# Side-chain preferences of a nanobody against a DUF6968 domain

The site on this DUF6968 domain-containing protein from Acetobacteraceae posed a problem of mixed chemistry. Its helices exposed leucine, isoleucine and valine close to glutamates, and neighbouring strands added arginine and histidine. A binder had to cover the nonpolar surface without stranding the polar groups beside it.

Target sequence: MDERADDVFATRTLEVDGVPCFHLRVFKPMPEDDGAYWRCRYVIEGPLTRHSGSQCGIDGMQALLHAIYILGVEAELSEENLTGRLSWDGQSKHFGFPPGDADPGRAEVIRLAQQSQSK

Starting binder, a 120-residue nanobody (VHH): EVQLAESGGGLVEPGGSLRLSCAASGRSLSENIMGWGRQAPGKQRELVATILPSGKTYYVDSVKGRFTISRDNAKNTVYLQMNSLKPEDTAVYYCNAYDFSRGGPVPWSWGQGTQVTVSS

Computed backbone of the complex, before any changes:
Amino acid sequence: MDERADDVFATRTLEVDGVPCFHLRVFKPMPEDDGAYWRCRYVIEGPLTRHSGSQCGIDGMQALLHAIYILGVEAELSEENLTGRLSWDGQSKHFGFPPGDADPGRAEVIRLAQQSQSK
Amino acid sequence: EVQLAESGGGLVEPGGSLRLSCAASGRSLSENIMGWGRQAPGKQRELVATILPSGKTYYVDSVKGRFTISRDNAKNTVYLQMNSLKPEDTAVYYCNAYDFSRGGPVPWSWGQGTQVTVSS
Repeated sequence: MDERADDVFATRTLEVDGVPCFHLRVFKPMPEDDGAYWRCRYVIEGPLTRHSGSQCGIDGMQALLHAIYILGVEAELSEENLTGRLSWDGQSKHFGFPPGDADPGRAEVIRLAQQSQSK
Repeated sequence: EVQLAESGGGLVEPGGSLRLSCAASGRSLSENIMGWGRQAPGKQRELVATILPSGKTYYVDSVKGRFTISRDNAKNTVYLQMNSLKPEDTAVYYCNAYDFSRGGPVPWSWGQGTQVTVSS
């Protein structure tokens, strides 16, 4: 999927080994099916991670929040992060995505991914 | 709202194989975090495999190399291929999806489960 600057709604760039080359982008949420739900597209482009997708919501805000949630999960579980190379503004404690530690289901998925990490 | 239906469970000898299927109705599964969990008698449910929207997969150590999670977006279906089955794998297996239709990332949806029994 090609990114266009005029289509991008918001971005975040993370560092890989200090180099700002891990890009996360969301696009403007758009209504679908005559407004029955909304869709928010997103893109991730890093040295080891390349993915585009979308999330749905009951309105534009929910679709956007879902896309941001998925971006946070994908960044945290990225090969760049699981091998200790990912940072945001020079720190690696968090990458600024909600909901943080408040979601037990998310915590379980992260725990599984950490177990899967081979050395 | 996502509804999940598991199938493919059964009785199998140690060393055998089974393929579990999880069909979804409602919204597309290609955009969700999907997984398989299991609950053995007298034990807590454990998540054993997950697949992200990016296609990345993760497994608990006890099933690595033996189980493979995959997704067929055209059929809105997630699979768990289970090879080299052991008696320890005996459990009810549940498909799960992150159910965004419930107003946020908190509620996970689980299916009703399918029994897998590995015995001589």

All structures and outcomes described here came from computation, and none was measured. Residues are numbered sequentially along each chain, not by an antibody scheme. Each step altered the binder and was compared with the parent sequence, the best design up to that point.

## The CDR loops across the helices and strands

The first step changed glycine 103 to aspartate in CDR3, which kept predicted affinity near the parent's baseline. Both residues only grazed target Gln62, so the carboxylate apparently had little to engage. Binder Arg102 gained a contact with target Ile58 and binder Trp108 a hydrogen bond to the backbone of target Gly105, without evident benefit. The change was not kept.

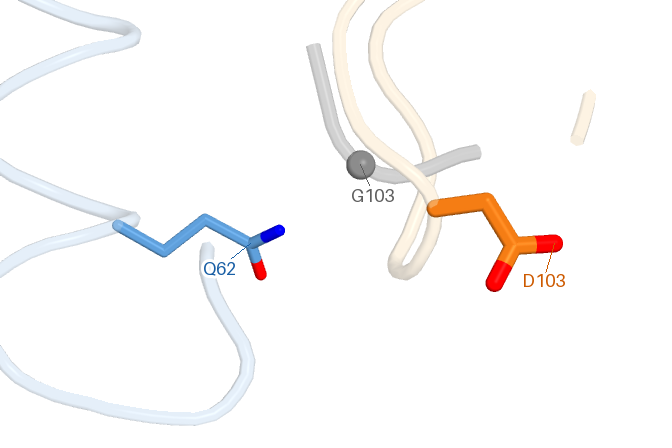
Glycine 103 to aspartate near target Gln62, with the old side chain gray, the new one orange and target residues blue. These views use one predicted model apiece and draw its polar contacts as dashes; some don't hold up in repeat predictions, and the text doesn't count them.

The next step combined proline 53 to leucine with lysine 56 to arginine in CDR2, and the predicted effect on binding was a large reduction. Pro53 had rested against target Ile70, while Lys56 only brushed the region around target Glu74 and Glu79. The variant could not be placed reliably on the target. Losing proline's rigid ring may have loosened the loop, although the two changes were not separated.

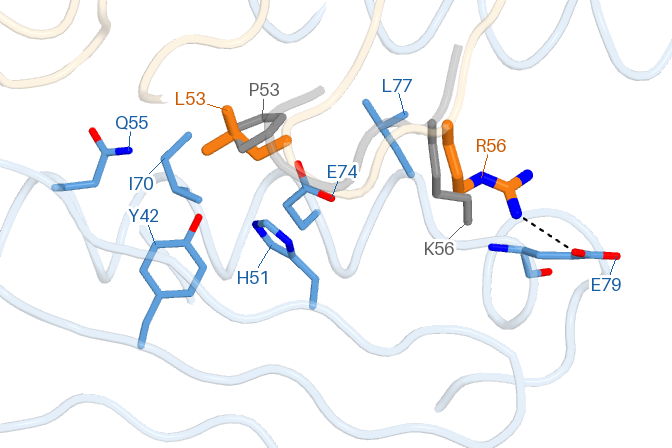
Proline 53 to leucine and lysine 56 to arginine, with target Ile70, Glu74, Leu77 and Glu79.

With glutamate 31 to tyrosine in CDR1 and lysine 56 to phenylalanine, the binder was predicted to hold the target far less firmly. Glu31 had formed a salt bridge with target Arg39 and a backbone hydrogen bond to target Gln55. No dependable complex emerged. Tyrosine could not replace that charge pair, and phenylalanine brought a nonpolar ring near acidic residues, so either could have been responsible.

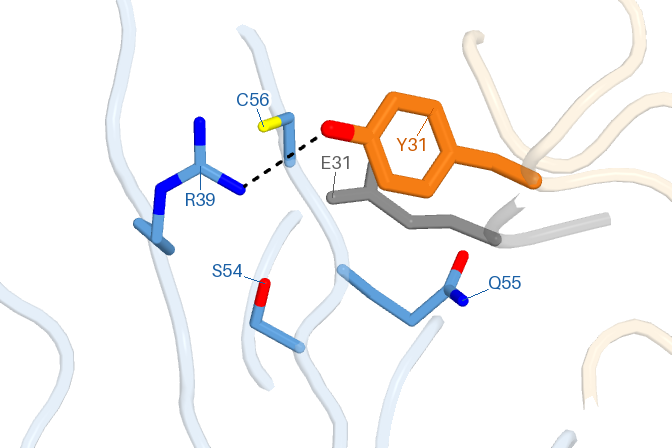
Glutamate 31 to tyrosine, with target Arg39, Ser54, Gln55 and Cys56.

In the variant carrying tyrosine 58 to lysine in CDR2 and proline 105 to asparagine in CDR3, computed affinity fell sharply, and the binding geometry became uncertain. Tyr58 had covered target Leu77, Leu82, Leu112, Ala113 and Ser116 and hydrogen-bonded to the Leu77 backbone. Pro105 had leaned on target Tyr69. A charged amine plausibly suited the leucine-rich patch poorly, though the lost proline may also have contributed.

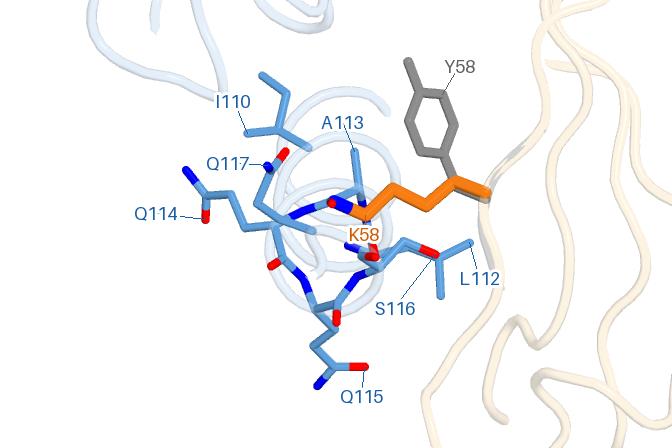
Tyrosine 58 to lysine, overlaid on the earlier design's pose, with target Leu112, Ala113 and Ser116.

Once tyrosine 59 was changed to glutamate in CDR2, the modelled grip was about as tight as the parent's. Tyr59 had hydrogen-bonded through its backbone to target Ser116. Glu59 only skimmed that residue and Leu112, while binder Val60 settled against target Leu112. The ring therefore seemed dispensable, but with no gain the parent was retained.

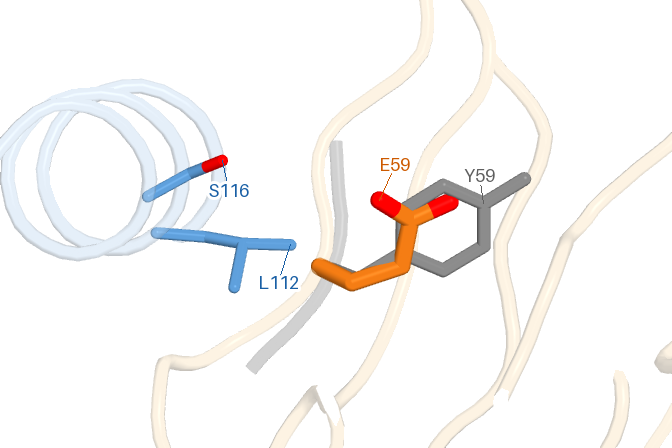
Tyrosine 59 to glutamate, with target Leu112 and Ser116.

Serine 54 to aspartate in CDR2, together with phenylalanine 100 to glutamate in CDR3, was predicted to leave a much poorer binder, with no well-defined placement. Ser54 had touched target His51 and hydrogen-bonded to target Glu74 through both backbone and side chain. Phe100 had lain against target His66, Tyr69 and Ile70. Aspartate probably repelled Glu74, and glutamate put charge where an aromatic ring had packed.

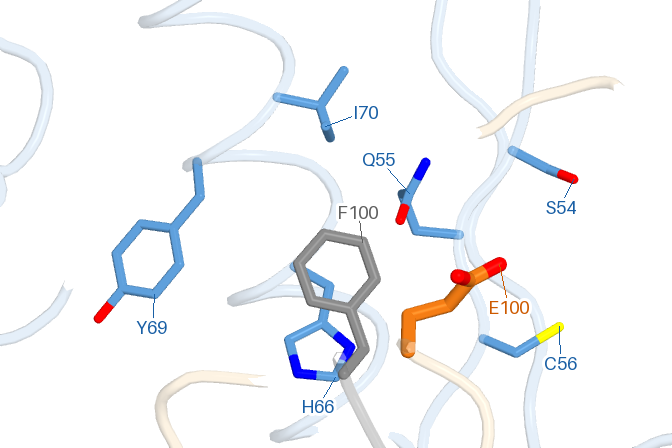
Phenylalanine 100 to glutamate, with target His66, Tyr69 and Ile70.

## CDR2 along the Ile70 to Leu77 helix face

Leucine 52 to serine, paired with tyrosine 59 to phenylalanine, lowered predicted affinity far below baseline and left the complex unresolved. Leu52 had packed against target Glu74 and Leu77, whereas Tyr59 had bonded to target Ser116 through its backbone. Since position 59 had tolerated glutamate, the small, polar serine was the likelier cause.

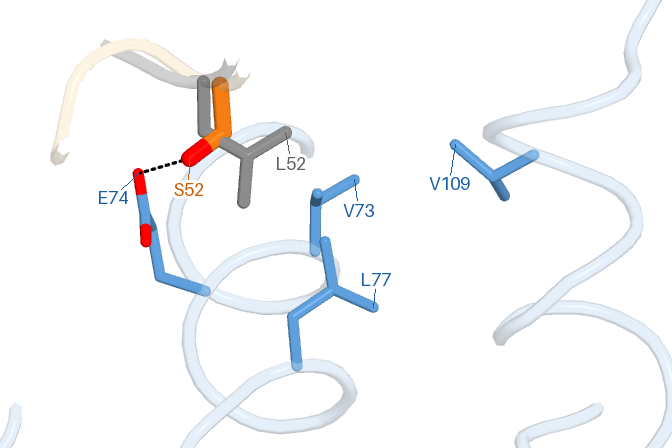
Leucine 52 to serine, with target Val73, Glu74, Leu77 and Val109.

The computed effect of proline 53 to asparagine, made alone, was a large reduction in binding. Where Pro53 had met target Ile70, the variant gave no trustworthy arrangement. As leucine had also fared badly here, nonpolar character alone seemed insufficient. The compact ring and its restraint on the backbone probably both mattered.

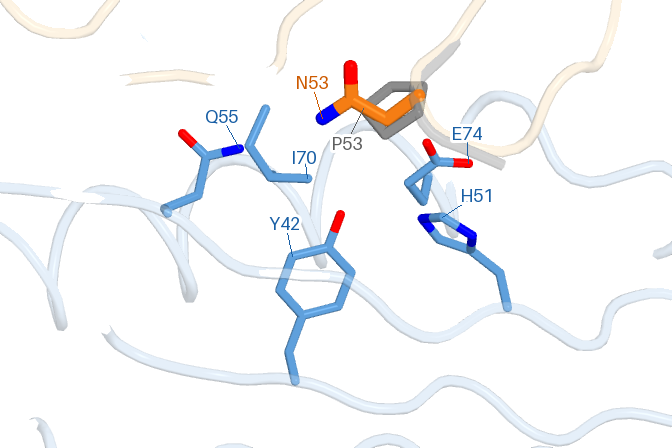
Proline 53 to asparagine, with target Tyr42, His51, Ile70 and Glu74.

With methionine 34 to glycine in CDR1 and leucine 52 to valine, the binder was predicted to hold the target more firmly. Position 34 had no persistent target contact before or after, and Val52 kept leucine's contacts with target Glu74 and Leu77. Binder Trp108 replaced Tyr98 as the hydrogen-bond partner of target Asp103, and binder Arg102 reached target Ile58. A smaller nonpolar side chain may have seated the loop better, but neither change was tested alone. Both entered the parent sequence.

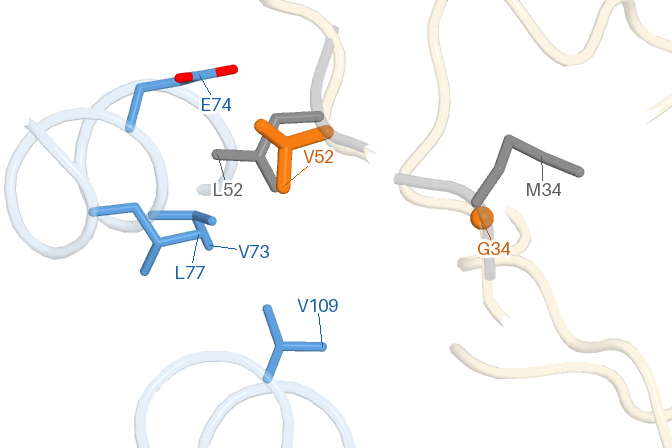
Leucine 52 to valine and methionine 34 to glycine, with target Val73, Glu74, Leu77 and Val109.

## The leucine patch and the Tyr69 surface

For the variant with tyrosine 58 to alanine and phenylalanine 100 to leucine, predicted affinity decreased. Ala58 kept only target Leu112, giving up Leu77, Ala113 and Ser116. Leu100 retained target Gln55 and His66 but lost Tyr69 and Ile70. Binder Leu47 also lost its backbone hydrogen bond to target Glu108. The smaller side chains apparently left nonpolar surface uncovered, and new contacts from binder Lys56 and Tyr98 did not compensate.

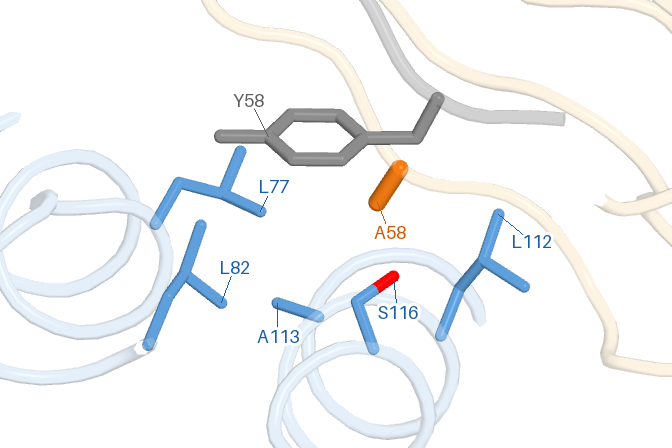
Tyrosine 58 to alanine, with target Leu77, Leu82, Leu112, Ala113 and Ser116.

Once tyrosine 59 to isoleucine and phenylalanine 100 to tyrosine were introduced, the modelled grip was far looser. Ile59 lacked the backbone bond to target Ser116. Tyr100 stayed on target His66 and Tyr69 but left Gln55 and Ile70. Binder Leu47 and Thr50 also lost contacts with the target helix bearing Glu108, Val109 and Leu112. The added hydroxyl or the branched isoleucine may have shifted the whole binder.

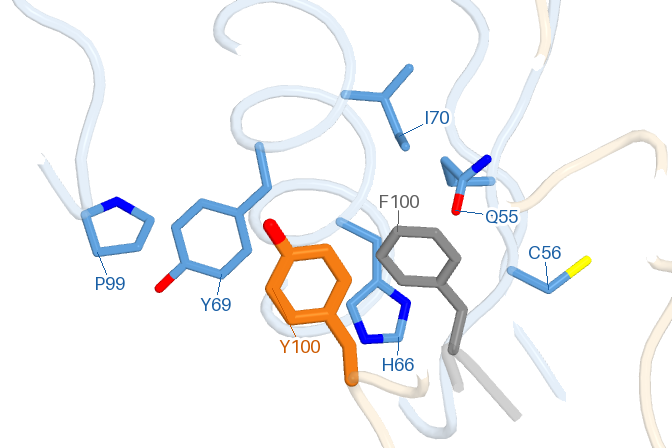
Phenylalanine 100 to tyrosine, with target Gln55, His66, Tyr69 and Ile70.

Tyrosine 98 to leucine in CDR3 was predicted to give a better binder and was carried forward. Both side chains packed against target Tyr69, and binder Arg102 lost its contact with target Ile58, so the contacts did not explain the gain. Tyr98 no longer bonded to target Asp103 in this parent, and leucine may simply have fitted the space more easily.

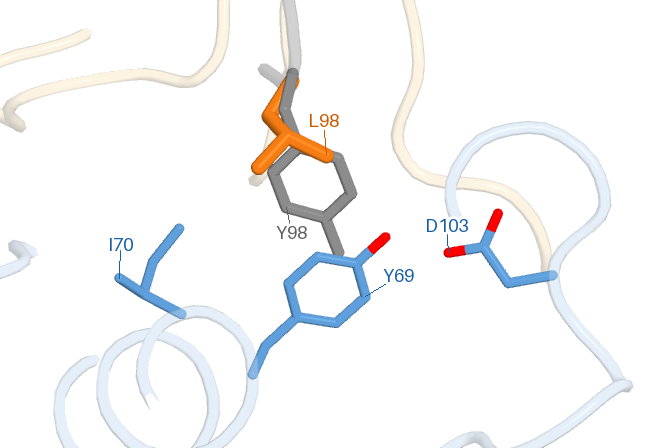
Tyrosine 98 to leucine, with target Tyr69, Ile70 and Asp103.

Serine 54 to valine with phenylalanine 100 to arginine lowered computed affinity greatly, and no reliable complex was obtained. Ser54 had still been bonded to target Glu74, which valine's side chain could not do. In this parent, Phe100 had touched target His66 and made a backbone hydrogen bond to target Gln62. Arginine, like glutamate earlier, probably suited that surface poorly, but the effects could not be apportioned.

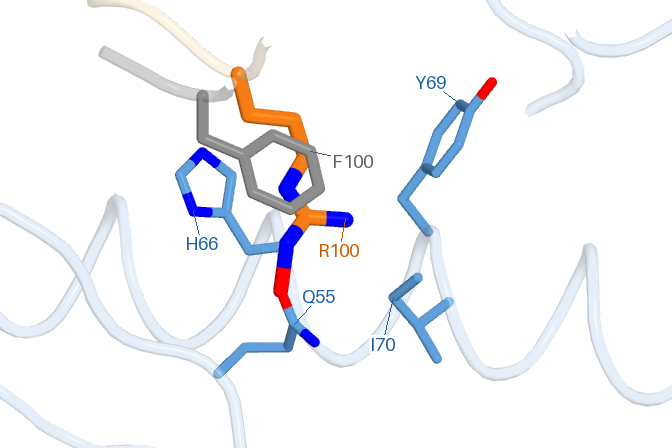
Phenylalanine 100 to arginine, with target Gln55, His66, Tyr69 and Ile70.

## Position 58 and the loop periphery

The predicted effect of tyrosine 58 to phenylalanine with proline 105 to serine was an improvement, and both were kept. Phe58 gave up the hydrogen bond to the target Leu77 backbone but preserved the packing on Leu77, Leu82, Leu112, Ala113 and Ser116. Neither Pro105 in this parent nor Ser105 held a lasting contact. The ring thus appeared more important than its hydroxyl, although the gain could have come from either change.

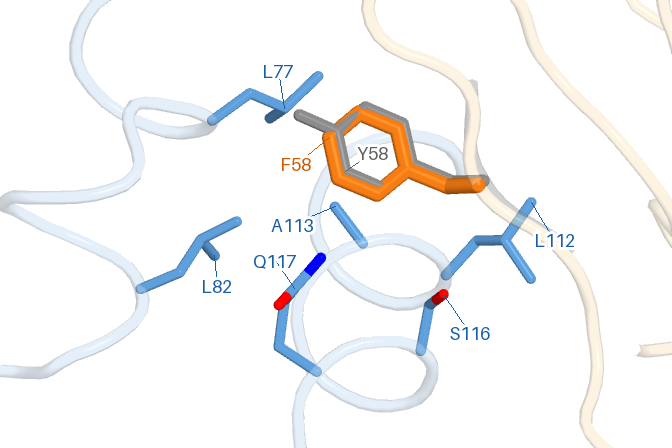
Tyrosine 58 to phenylalanine, with target Leu77, Leu82, Leu112, Ala113 and Ser116.

With asparagine 32 to leucine in CDR1 and glycine 103 to aspartate, the binder was expected to hold the target more firmly, and this variant became the parent. The old residues had only grazed target Gln55 and Gln62, respectively, and the new ones made no sustained contact. Binder Glu31 regained its salt bridge with target Arg39, and binder Ile33 and Thr50 reached target Val109. Binder Leu29 and Ser30 left target Cys56 and Gln55. Aspartate alone had been neutral in the starting design, which suggested, without establishing, an indirect effect of Leu32 on CDR1.

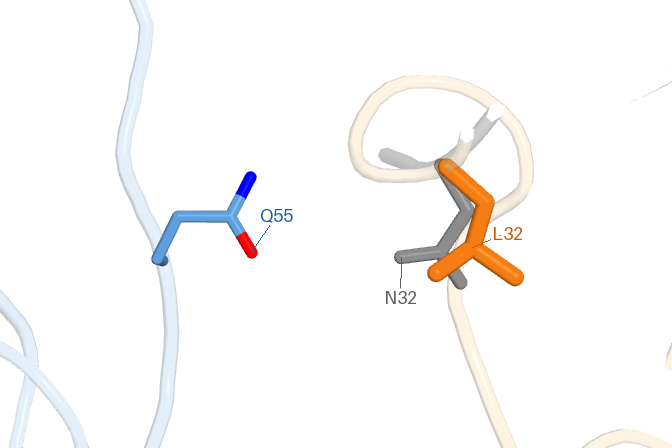
Asparagine 32 to leucine, with target Gln55.

In the variant with phenylalanine 58 to tyrosine and glycine 104 to lysine in CDR3, predicted affinity decreased steeply. Tyr58 restored the bond to the target Leu77 backbone and reached Ser116 but lost Leu82. Binder Lys56 traded packing on target Leu77 and Ser78 for a hydrogen bond to target Thr49, and binder Thr50 moved from target Val109 to Leu112. Position 104 had no stable contact in either form. Because tyrosine had been compatible with earlier parents, replacing the flexible glycine may have strained CDR3, though this was not isolated.

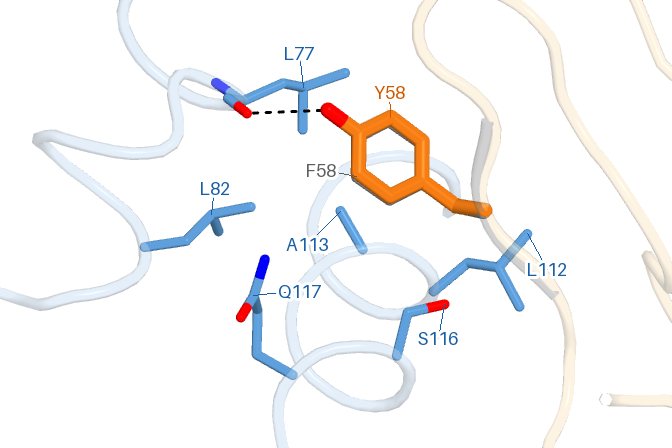
Phenylalanine 58 to tyrosine, with target Leu77, Leu82, Leu112, Ala113 and Ser116.

## What the target favored

The best design carried Leu32, Gly34, Val52, Phe58, Leu98, Asp103 and Ser105. It had a confidently modelled interface and was predicted to bind far better than the starting nanobody.

Final sequence: EVQLAESGGGLVEPGGSLRLSCAASGRSLSELIGGWGRQAPGKQRELVATIVPSGKTFYVDSVKGRFTISRDNAKNTVYLQMNSLKPEDTAVYYCNALDFSRDGSVPWSWGQGTQVTVSS

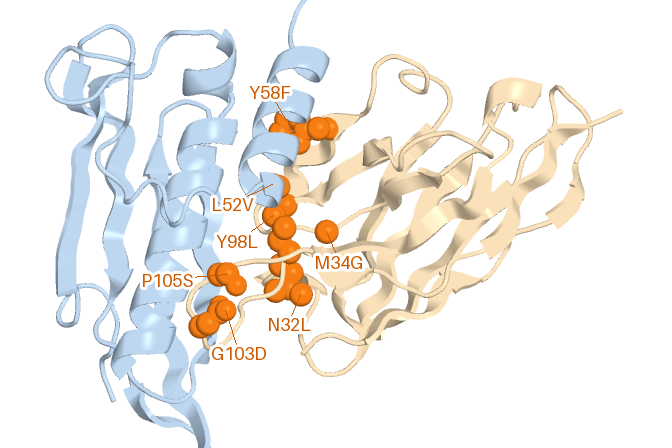
The whole final complex, with the target pale blue, the binder pale orange and side chains that differ from the start as orange spheres.

The predictions favored nonpolar coverage of the target helices, led by phenylalanines at binder position 58, on the Leu77, Leu82 and Leu112 patch, and at position 100, against His66, Tyr69 and Ile70. They also favored compact nonpolar residues at binder positions 52 and 98, and proline at 53 against target Ile70. Binder Ile33, Leu47, Thr50 and Trp108 surrounded target Val109 but were never varied.

The favored polar residues each had a target partner: binder Glu31 with Arg39, Ser54 with Glu74, and Lys56 with Glu79. The predictions argued against replacing Pro53 and, less directly because those changes came in pairs, against charged or smaller side chains at 58 and 100, tyrosine at 100, serine at 52, lysine at 104, and the loss of those polar pairings.